Scientist: An arginine juts from a helix on this ArsR family transcriptional regulator from Actinomycetota, facing an antibody Fv.

The target is: MGDASRVAILRHLLLGEHKVADLTAHLGLAQSTVSKHLACLRDCGLVESRPVGRSSVFSLTHPDAVLKVFAAAEELLAATGDAVTLCPVYGEGAAQ

The starting Fv is: VH: EVQLVESGGGLVQPGGSLRLSCAASGYTFRNSAINWVRQAPGKGLEWMGWITVFYGLTIYADSVKGRFTFSLDTSKSTAYLQMNSLRAEDTAVYYCARTGMDFYLDYWGQGTLVTVSS VL: DIQMTQSPSSLSASVGDRVTITCKASQNIDRELAWYQQKPGKAPKALIYSADTLESGVPYRFSGSGSGTDFTLTISSLQPEDFATYYCQQYPSFRDTFGQGTKVEIK

This is the structural model for those sequences.
């Protein structure tokens, strides 16, 4: 879970179910980008979808586990300051 | 218009219990969270925790964990705060506030006063 | 726990003054900071979110700035209706924390 866009998507899904269009509008990301992240999250078993008309609505499969991860991450950042923000996966994208 | 209206405040003795209500209107309740925030007389704001409406997930601040419980009646678009084992230091105005899509507290109720005194 | 420290705790100012209130977070909160205004006997009202984005209907004399740990609320020309207490809040929504407040009074 090192991708900032996927983290933002998961935070929004904690509030409830969303269509791709809802997430693209709010996050300012391209629809293809949001759809790719949701597909990856679905393949990992973190989200599920259901059809609503011509579109799909996405929700968390394990909302309590996702909440615990975010709460734990926030506590760890408070305990260590910003040291955790330099994740190796995150750092690879920032190199030159 | 988004509105949040708290009710149920009053005078209660130490060790007592009280249930507050937060009636929401003017928006899609299910895609939001309700926060409880209190303010002791002459003091600043203290975040007590939140409940997500769609999933019913809760986080409690350490100061209230174990004594206070959040719940919902989604058919009435209403959130509840059950307070047990009340202490004098729980005397405060209690607010409910909405977490919308931008995650800050964008709408607040008017507050309801809870006084815990012998 | 993230601690939010506001400065000053109170200030006295005249109508037309430029007022600056600061808020310091104990750890990096990126730009997830909001400012609220509270008048006596009233509920708080959101002014600014994402550190520098004005809430709808908030006058342009209010502005916010900062990221990371150091944040500022500025009122460029204080008006009579701006005398209130101001709170900052970090809102990574899993452990919201408010600053202690800054009371802005009439000189």
């Amino acid at each position: 879970m090192g991708d900032a866009s996927r983290v933002a998507i998961l935070r929004h899904l904690l509030l409830g179910e969303h269509k791709v269009a809802d997430l693209t509008a709010h996050l300012g990301l391209a629809q293809s980008t949001v759809s790719k992240h949701l597909a990856c999250l679905r393949d990992c078993g973190l989200v599920e979808s259901r059809p609503v008309g011509r579109s799909s609505v996405f929700s968390l499969t394990h909302p309590d586990a996702v909440l615990k991860v975010f709460a734990a991450a926030e506590e760890l950042l408070a305990a260590t300051g910003d040291a955790v923000t330099l994740c190796p996966v995150y750092g690879e994208g920032a190199a030159q | 218009e988004v509105q949040l209206v708290e009710s149920g405040g009053g005078l209660v003795q130490p060790g007592g219990s009280l249930r507050l209500s937060c009636a929401a209107s003017g928006y899609t309740f299910r895609n939001s969270a309700i926060n409880w925030v209190r303010q002791a007389p002459g003091k600043g704001l203290e975040w007590m925790g939140w409940i997500t409406v769609f999933y019913g997930l809760t986080i409690y601040a350490d100061s209230v964990k174990g004594r206070f419980t959040f719940s919902l009646d989604t058919s009435k678009s209403t959130a509840y705060l059950q307070m047990n084992s009340l202490r004098a230091e729980d005397t405060a105005v209690y607010y409910c506030a909405r977490t919308g899509m931008d995650f800050y507290l964008d709408y607040w109720g008017q507050g309801t006063l809870v006084t815990v005194s012998s | 726990d993230i601690q939010m420290t506001q400065s000053p705790s109170s200030l006295s100012a005249s109508v037309g003054d430029r007022v600056t209130i600061t808020c310091k977070a104990s750890q990096n909160i990126d730009r997830e900071l909001a400012w609220y205004q509270q008048k006596p006997g009233k509920a708080p009202k959101a002014l600014i979110y994402s550190a520098d984005t004005l809430e709808s209907g908030v006058p342009y004399r209010f502005s916010g700035s900062g990221s990371g740990t150091d944040f500022t609320l500025t009122i460029s020309s204080l008006q009579p209706e701006d005398f209130a207490t101001y709170y900052c809040q970090q809102y990574p929504s899993f452990r919201d924390t408010f600053g202690q407040g800054t009371k802005v009074e009439i000189k």

Colleague: Every structure I describe, and every gain, loss or tie, is computed rather than measured. H: and L: mark the heavy and light chains, target residues have no prefix, and numbering runs sequentially along each chain. That arginine is Arg11, which forms a salt bridge with L:Glu32.

Scientist: L:Ser93, in CDR-L3, has no steady contact. After L:p.Ser93Val, how well does the Fv bind?

Colleague: Probably about as well as before. Valine packs on Arg11 and Phe70, but L:Phe94 trades Leu14 and Leu67 for Glu74, perhaps cancelling any gain.

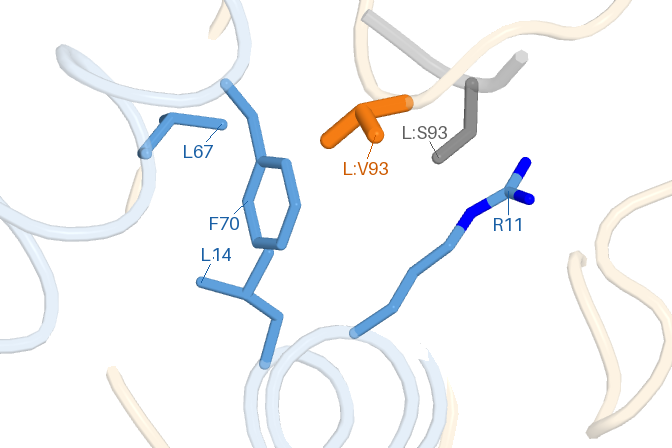
L:p.Ser93Val near Arg11 and Phe70, with the old side chain gray, the new one orange and target residues blue. Each close-up shows one of several predicted models, with close polar atoms joined by dashes; only those that persist from model to model count as bonds in the text.

Scientist: In CDR-H2, H:Phe54 lies against Gly16 and Glu17, while H:Tyr55 contacts Leu14, Leu60 and Pro63 and hydrogen-bonds to target backbone. In CDR-H3, H:Asp102 bonds to His26, and H:Phe103 covers Arg11, His12 and Leu15. Does H:p.Phe54Ser/p.Tyr55Thr/p.Asp102Glu/p.Phe103Tyr destabilise the association?

Colleague: Yes, greatly, by prediction. No reliable pose emerges. Losing both CDR-H2 rings may matter, but the replacements can't be separated.

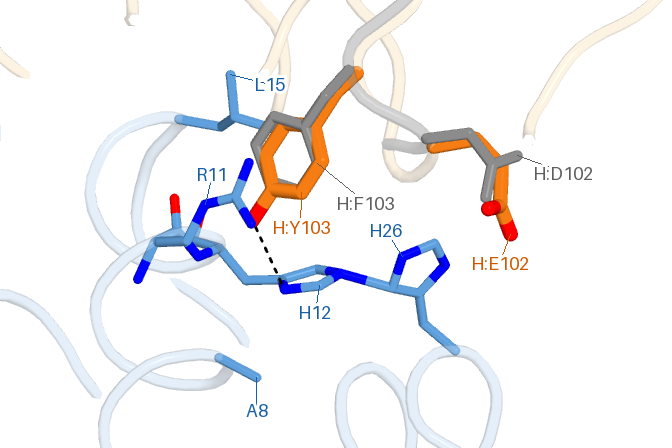
H:p.Asp102Glu/p.Phe103Tyr with Arg11, His12, Leu15 and His26.

Scientist: H:Gly100 only grazes Leu15. Summarise the consequence of H:p.Gly100Asp.

Colleague: Essentially unaltered predicted binding. Aspartate also just brushes Leu15, and H:Tyr55 loses its bond to Leu13's backbone at little apparent cost.

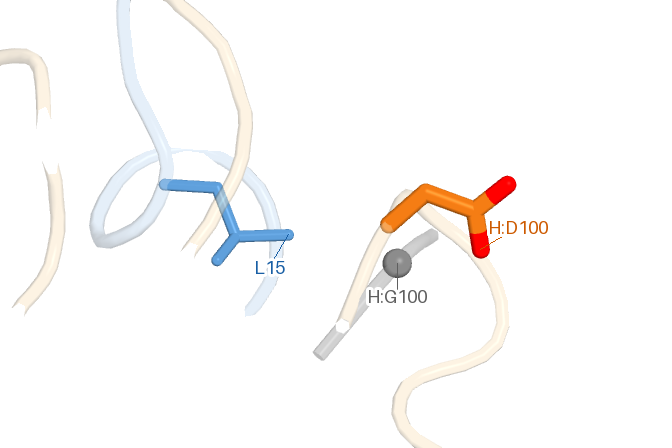
H:p.Gly100Asp beside Leu15.

Scientist: H:Leu57 rests on Pro63, Asp64 and Leu67. Explain what H:p.Tyr55Phe/p.Leu57Arg/p.Asp102Gly/p.Phe103Asp does, changing it along with those earlier contacts.

Colleague: It severely impairs predicted binding, leaving the pose uncertain. Charges replace nonpolar packing residues and the tyrosine hydroxyl disappears; any of these could contribute.

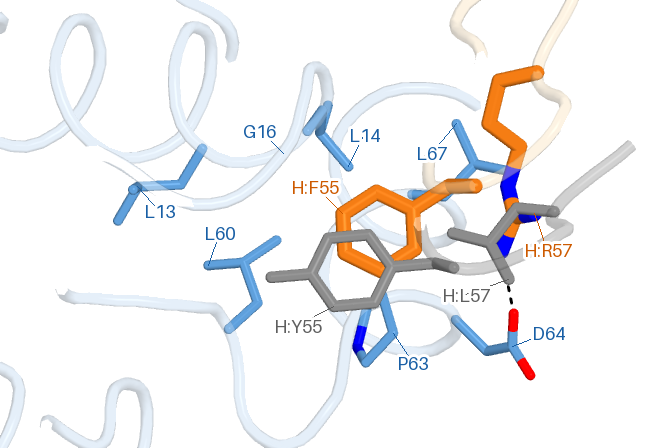
H:p.Tyr55Phe/p.Leu57Arg with Leu14, Leu60, Pro63 and Leu67.

Scientist: H:Arg30 skims Leu15 and Glu17, and L:Pro92 skims Arg11 and Glu74. Any benefit from H:p.Arg30Asp/p.Phe54Leu/p.Tyr55Trp with L:p.Pro92Ser?

Colleague: No predicted benefit, no harm. Leucine keeps Gly16 and Glu17, while tryptophan covers Leu14, Ser59, Leu60 and Pro63 and bonds to Leu13's backbone. The other two remain peripheral. Bulky substitutes seem able to preserve the CDR-H2 packing.

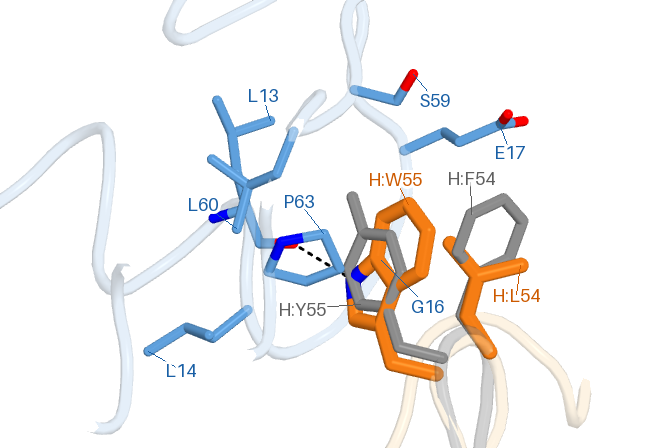
H:p.Phe54Leu/p.Tyr55Trp against Gly16, Glu17, Leu60 and Pro63.

Scientist: Before I order H:p.Asp102Ser, does changing that His26 partner hurt?

Colleague: No, it's predicted to be neutral. Serine hardly reaches His26, so that hydrogen bond looks dispensable.

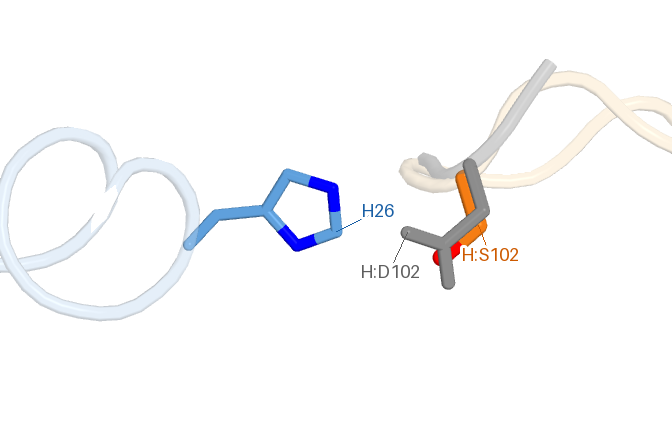
H:p.Asp102Ser near His26.

Scientist: H:Asn31 and L:Asn28 make only glancing contacts. L:Phe94 packs on Leu14, Leu67 and Phe70, and the L:Arg95 backbone bonds to Glu74. How does H:p.Asn31Ser with L:p.Asn28Asp/p.Phe94Trp/p.Arg95Lys bind?

Colleague: Probably much like the parent sequence, still our starting design. Tryptophan adds Ala71 and takes over the backbone bond to Glu74, while the other new residues touch little. Extra bulk brings no evident reward in this combination.

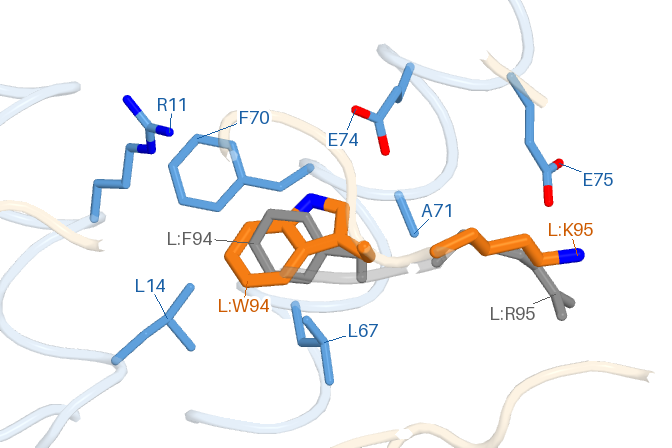
L:p.Phe94Trp/p.Arg95Lys with Leu67, Phe70, Ala71 and Glu74.

Scientist: H:Met101 lies among His12, His18 and His26, its backbone bonding to the last. Does H:p.Met101Asp make the association less stable?

Colleague: No, it's predicted to become more stable, and this mutant becomes the parent sequence. Aspartate hydrogen-bonds to each histidine, though H:Asp102 gives up its own bond to His26. A carboxylate can accept hydrogen bonds from imidazole rings, as methionine does only poorly, which likely explains the gain.

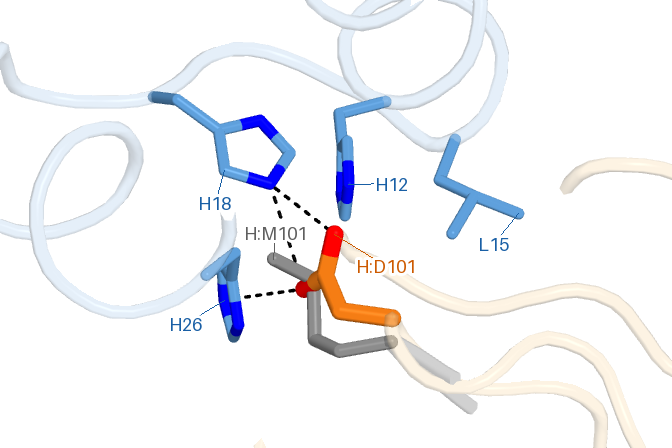
H:p.Met101Asp among His12, His18 and His26.

Scientist: L:Ser93 now brushes Glu74. Summarise L:p.Ser93Thr.

Colleague: Predicted binding is about the same. Threonine hydrogen-bonds to Arg11, but that may merely replace a bond to water.

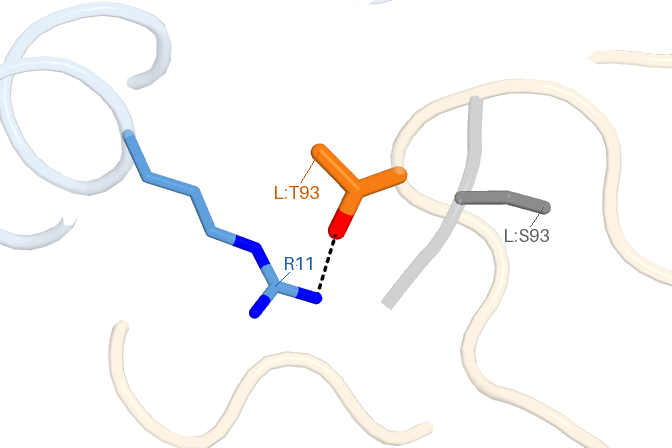
L:p.Ser93Thr near Arg11, with the old binder laid onto the new pose.

Scientist: Explain what H:p.Asp101Thr does, given the aspartate's histidine partners.

Colleague: It impairs predicted binding, so aspartate stays. Threonine keeps only a backbone bond to His12 and packing on His26. Being small and polar seems insufficient without the carboxylate.

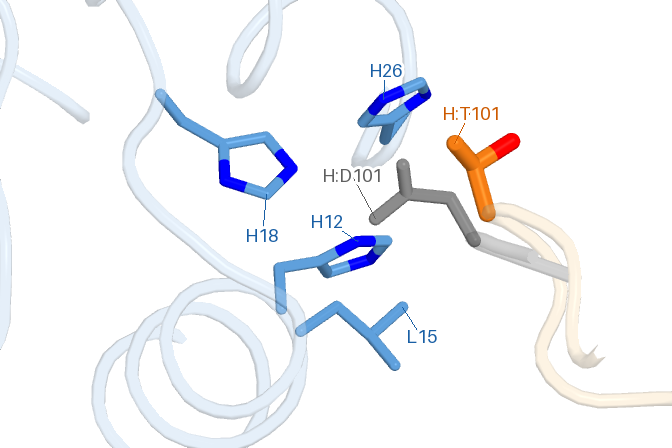
H:p.Asp101Thr with His12, His18 and His26.

Scientist: L:Phe94 currently contacts Leu67, Phe70, Ala71 and Glu74. Any benefit from L:p.Phe94Leu?

Colleague: Yes, a predicted benefit, and it joins the parent sequence. Leucine keeps the same partners, the L:Tyr91 backbone gains a bond to Arg11, and L:Gln27 loses its packing on Ala78. A smaller nonpolar group may seat the loop better, though the contacts don't settle why.

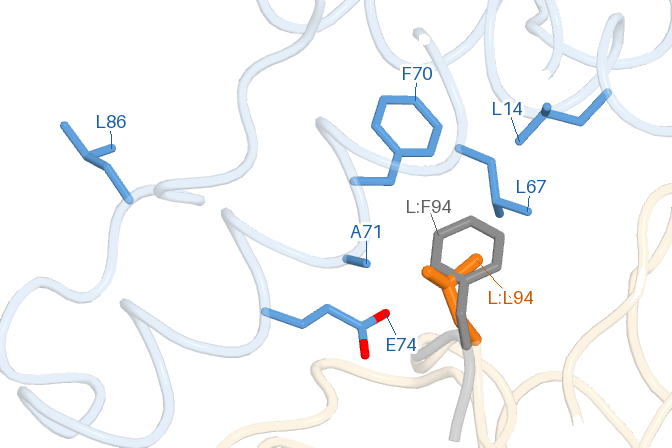
L:p.Phe94Leu against Leu67, Phe70, Ala71 and Glu74.

Scientist: L:Ser93 now bonds to Glu74. Does H:p.Phe54Arg/p.Tyr55Asp with L:p.Ser93Asn/p.Leu94Arg hurt, replacing it, that leucine and both CDR-H2 rings?

Colleague: Yes, predicted binding suffers badly. H:Arg54 keeps only Gly16, H:Asp55 only Pro63, and L:Asn93 merely packs on Glu74. L:Arg94 forms a salt bridge with Glu74 but sits close to the like-charged Arg11. Lost packing and repulsion plausibly outweigh that bridge.

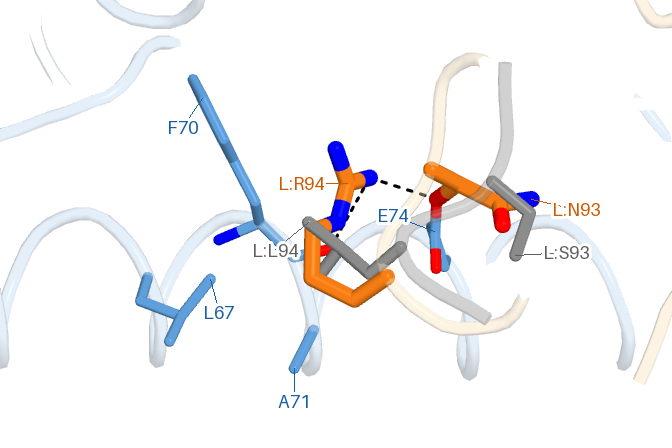
L:p.Ser93Asn/p.Leu94Arg with Leu67, Phe70 and Glu74.

Scientist: What about H:p.Tyr55Val/p.Gly100Trp/p.Phe103Leu with L:p.Pro92Gln? The rings reach Leu60 and Arg11 respectively, while the glycine and proline hardly touch anything.

Colleague: It probably binds far less well. Valine retains only Pro63, leucine loses Arg11, and H:Asp101 lets go of His12. Tryptophan still just grazes Leu15, and glutamine's backbone bond to Arg11 apparently can't compensate. No replacement can be blamed alone.

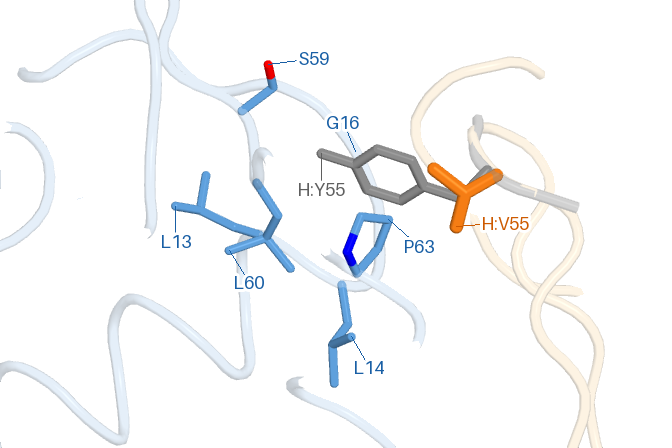
H:p.Tyr55Val with Leu14, Leu60 and Pro63.

Scientist: H:Ser32 skims Leu15, and H:Thr58 skims Leu67. Does H:p.Ser32Gly/p.Phe54Asn/p.Thr58Ser with L:p.Ser93Ile destabilise the association?

Colleague: Yes, it's predicted to be less stable. Glycine bonds to Leu15's backbone and isoleucine packs on Phe70, Glu74 and Leu86, but the serine's bond to Glu74 goes. Asparagine loses Glu17 and H:Asp101 again loses His12, and these losses may dominate.

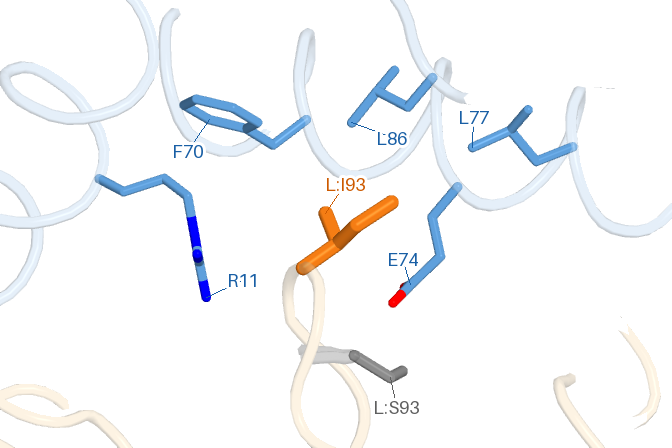
L:p.Ser93Ile near Phe70, Glu74 and Leu86.

Scientist: Summarise H:p.Ser32Trp/p.Phe54Tyr with L:p.Pro92Asn/p.Ser93Thr, where the phenylalanine contacts Gly16 and Glu17 and the light-chain serine bonds to Glu74.

Colleague: Enhanced predicted binding, so all four are kept. Tyrosine preserves the ring's packing and adds a hydrogen bond to Glu17. Threonine packs on Glu74, tryptophan and asparagine stay peripheral, and H:Phe103 loses Leu15. The new hydroxyl is a plausible cause, but no mutant isolates it.

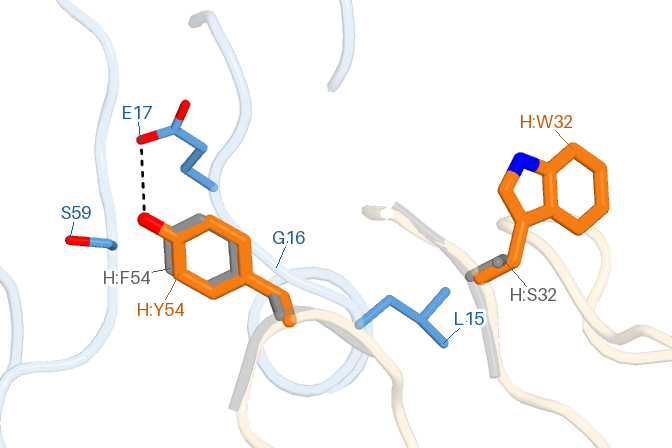
H:p.Ser32Trp/p.Phe54Tyr with Leu15, Gly16 and Glu17.

Scientist: Which design is best overall?

Colleague: That last mutant, carrying H:p.Ser32Trp/p.Phe54Tyr/p.Met101Asp and L:p.Pro92Asn/p.Ser93Thr/p.Phe94Leu. It is predicted to bind far better than the start, with a confidently modelled interface.

Its sequence is: VH: EVQLVESGGGLVQPGGSLRLSCAASGYTFRNWAINWVRQAPGKGLEWMGWITVYYGLTIYADSVKGRFTFSLDTSKSTAYLQMNSLRAEDTAVYYCARTGDDFYLDYWGQGTLVTVSS VL: DIQMTQSPSSLSASVGDRVTITCKASQNIDRELAWYQQKPGKAPKALIYSADTLESGVPYRFSGSGSGTDFTLTISSLQPEDFATYYCQQYNTLRDTFGQGTKVEIK

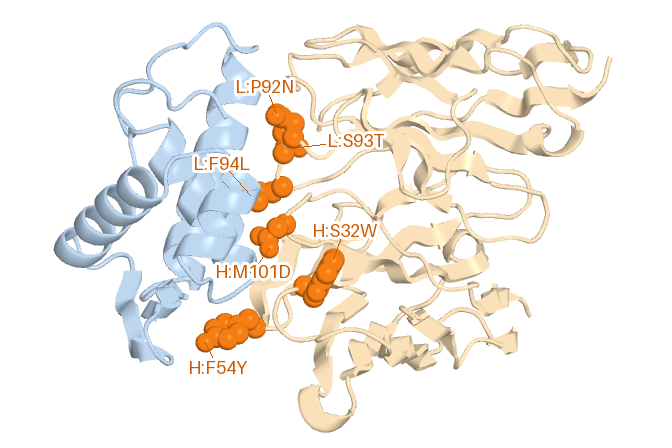
The final complex, target pale blue and binder pale orange, with side chains that differ from the start as orange spheres.

Scientist: So what does this target want?

Colleague: The predictions most clearly favor H:Asp101 at the cluster of His12, His18 and His26, and a compact nonpolar L:Leu94 against Leu67, Phe70 and Ala71. They also suggest a large aromatic such as H:Tyr55 over Leu14, Leu60 and Pro63, and a bulky residue such as H:Tyr54 beside Gly16 and Glu17. H:Trp50, H:Leu57 and H:Ile59 supply nonpolar cover for Leu67, while H:Phe103 and L:Glu32 meet Arg11. H:Asp102 and L:Ser93 appear more tolerant of change.

Avoid trading away the H:Asp101 carboxylate. Shrinking or charging the CDR-H2 rings, replacing H:Phe103 and putting positive charge near Arg11 also look unfavorable, though that evidence comes only from combined replacements.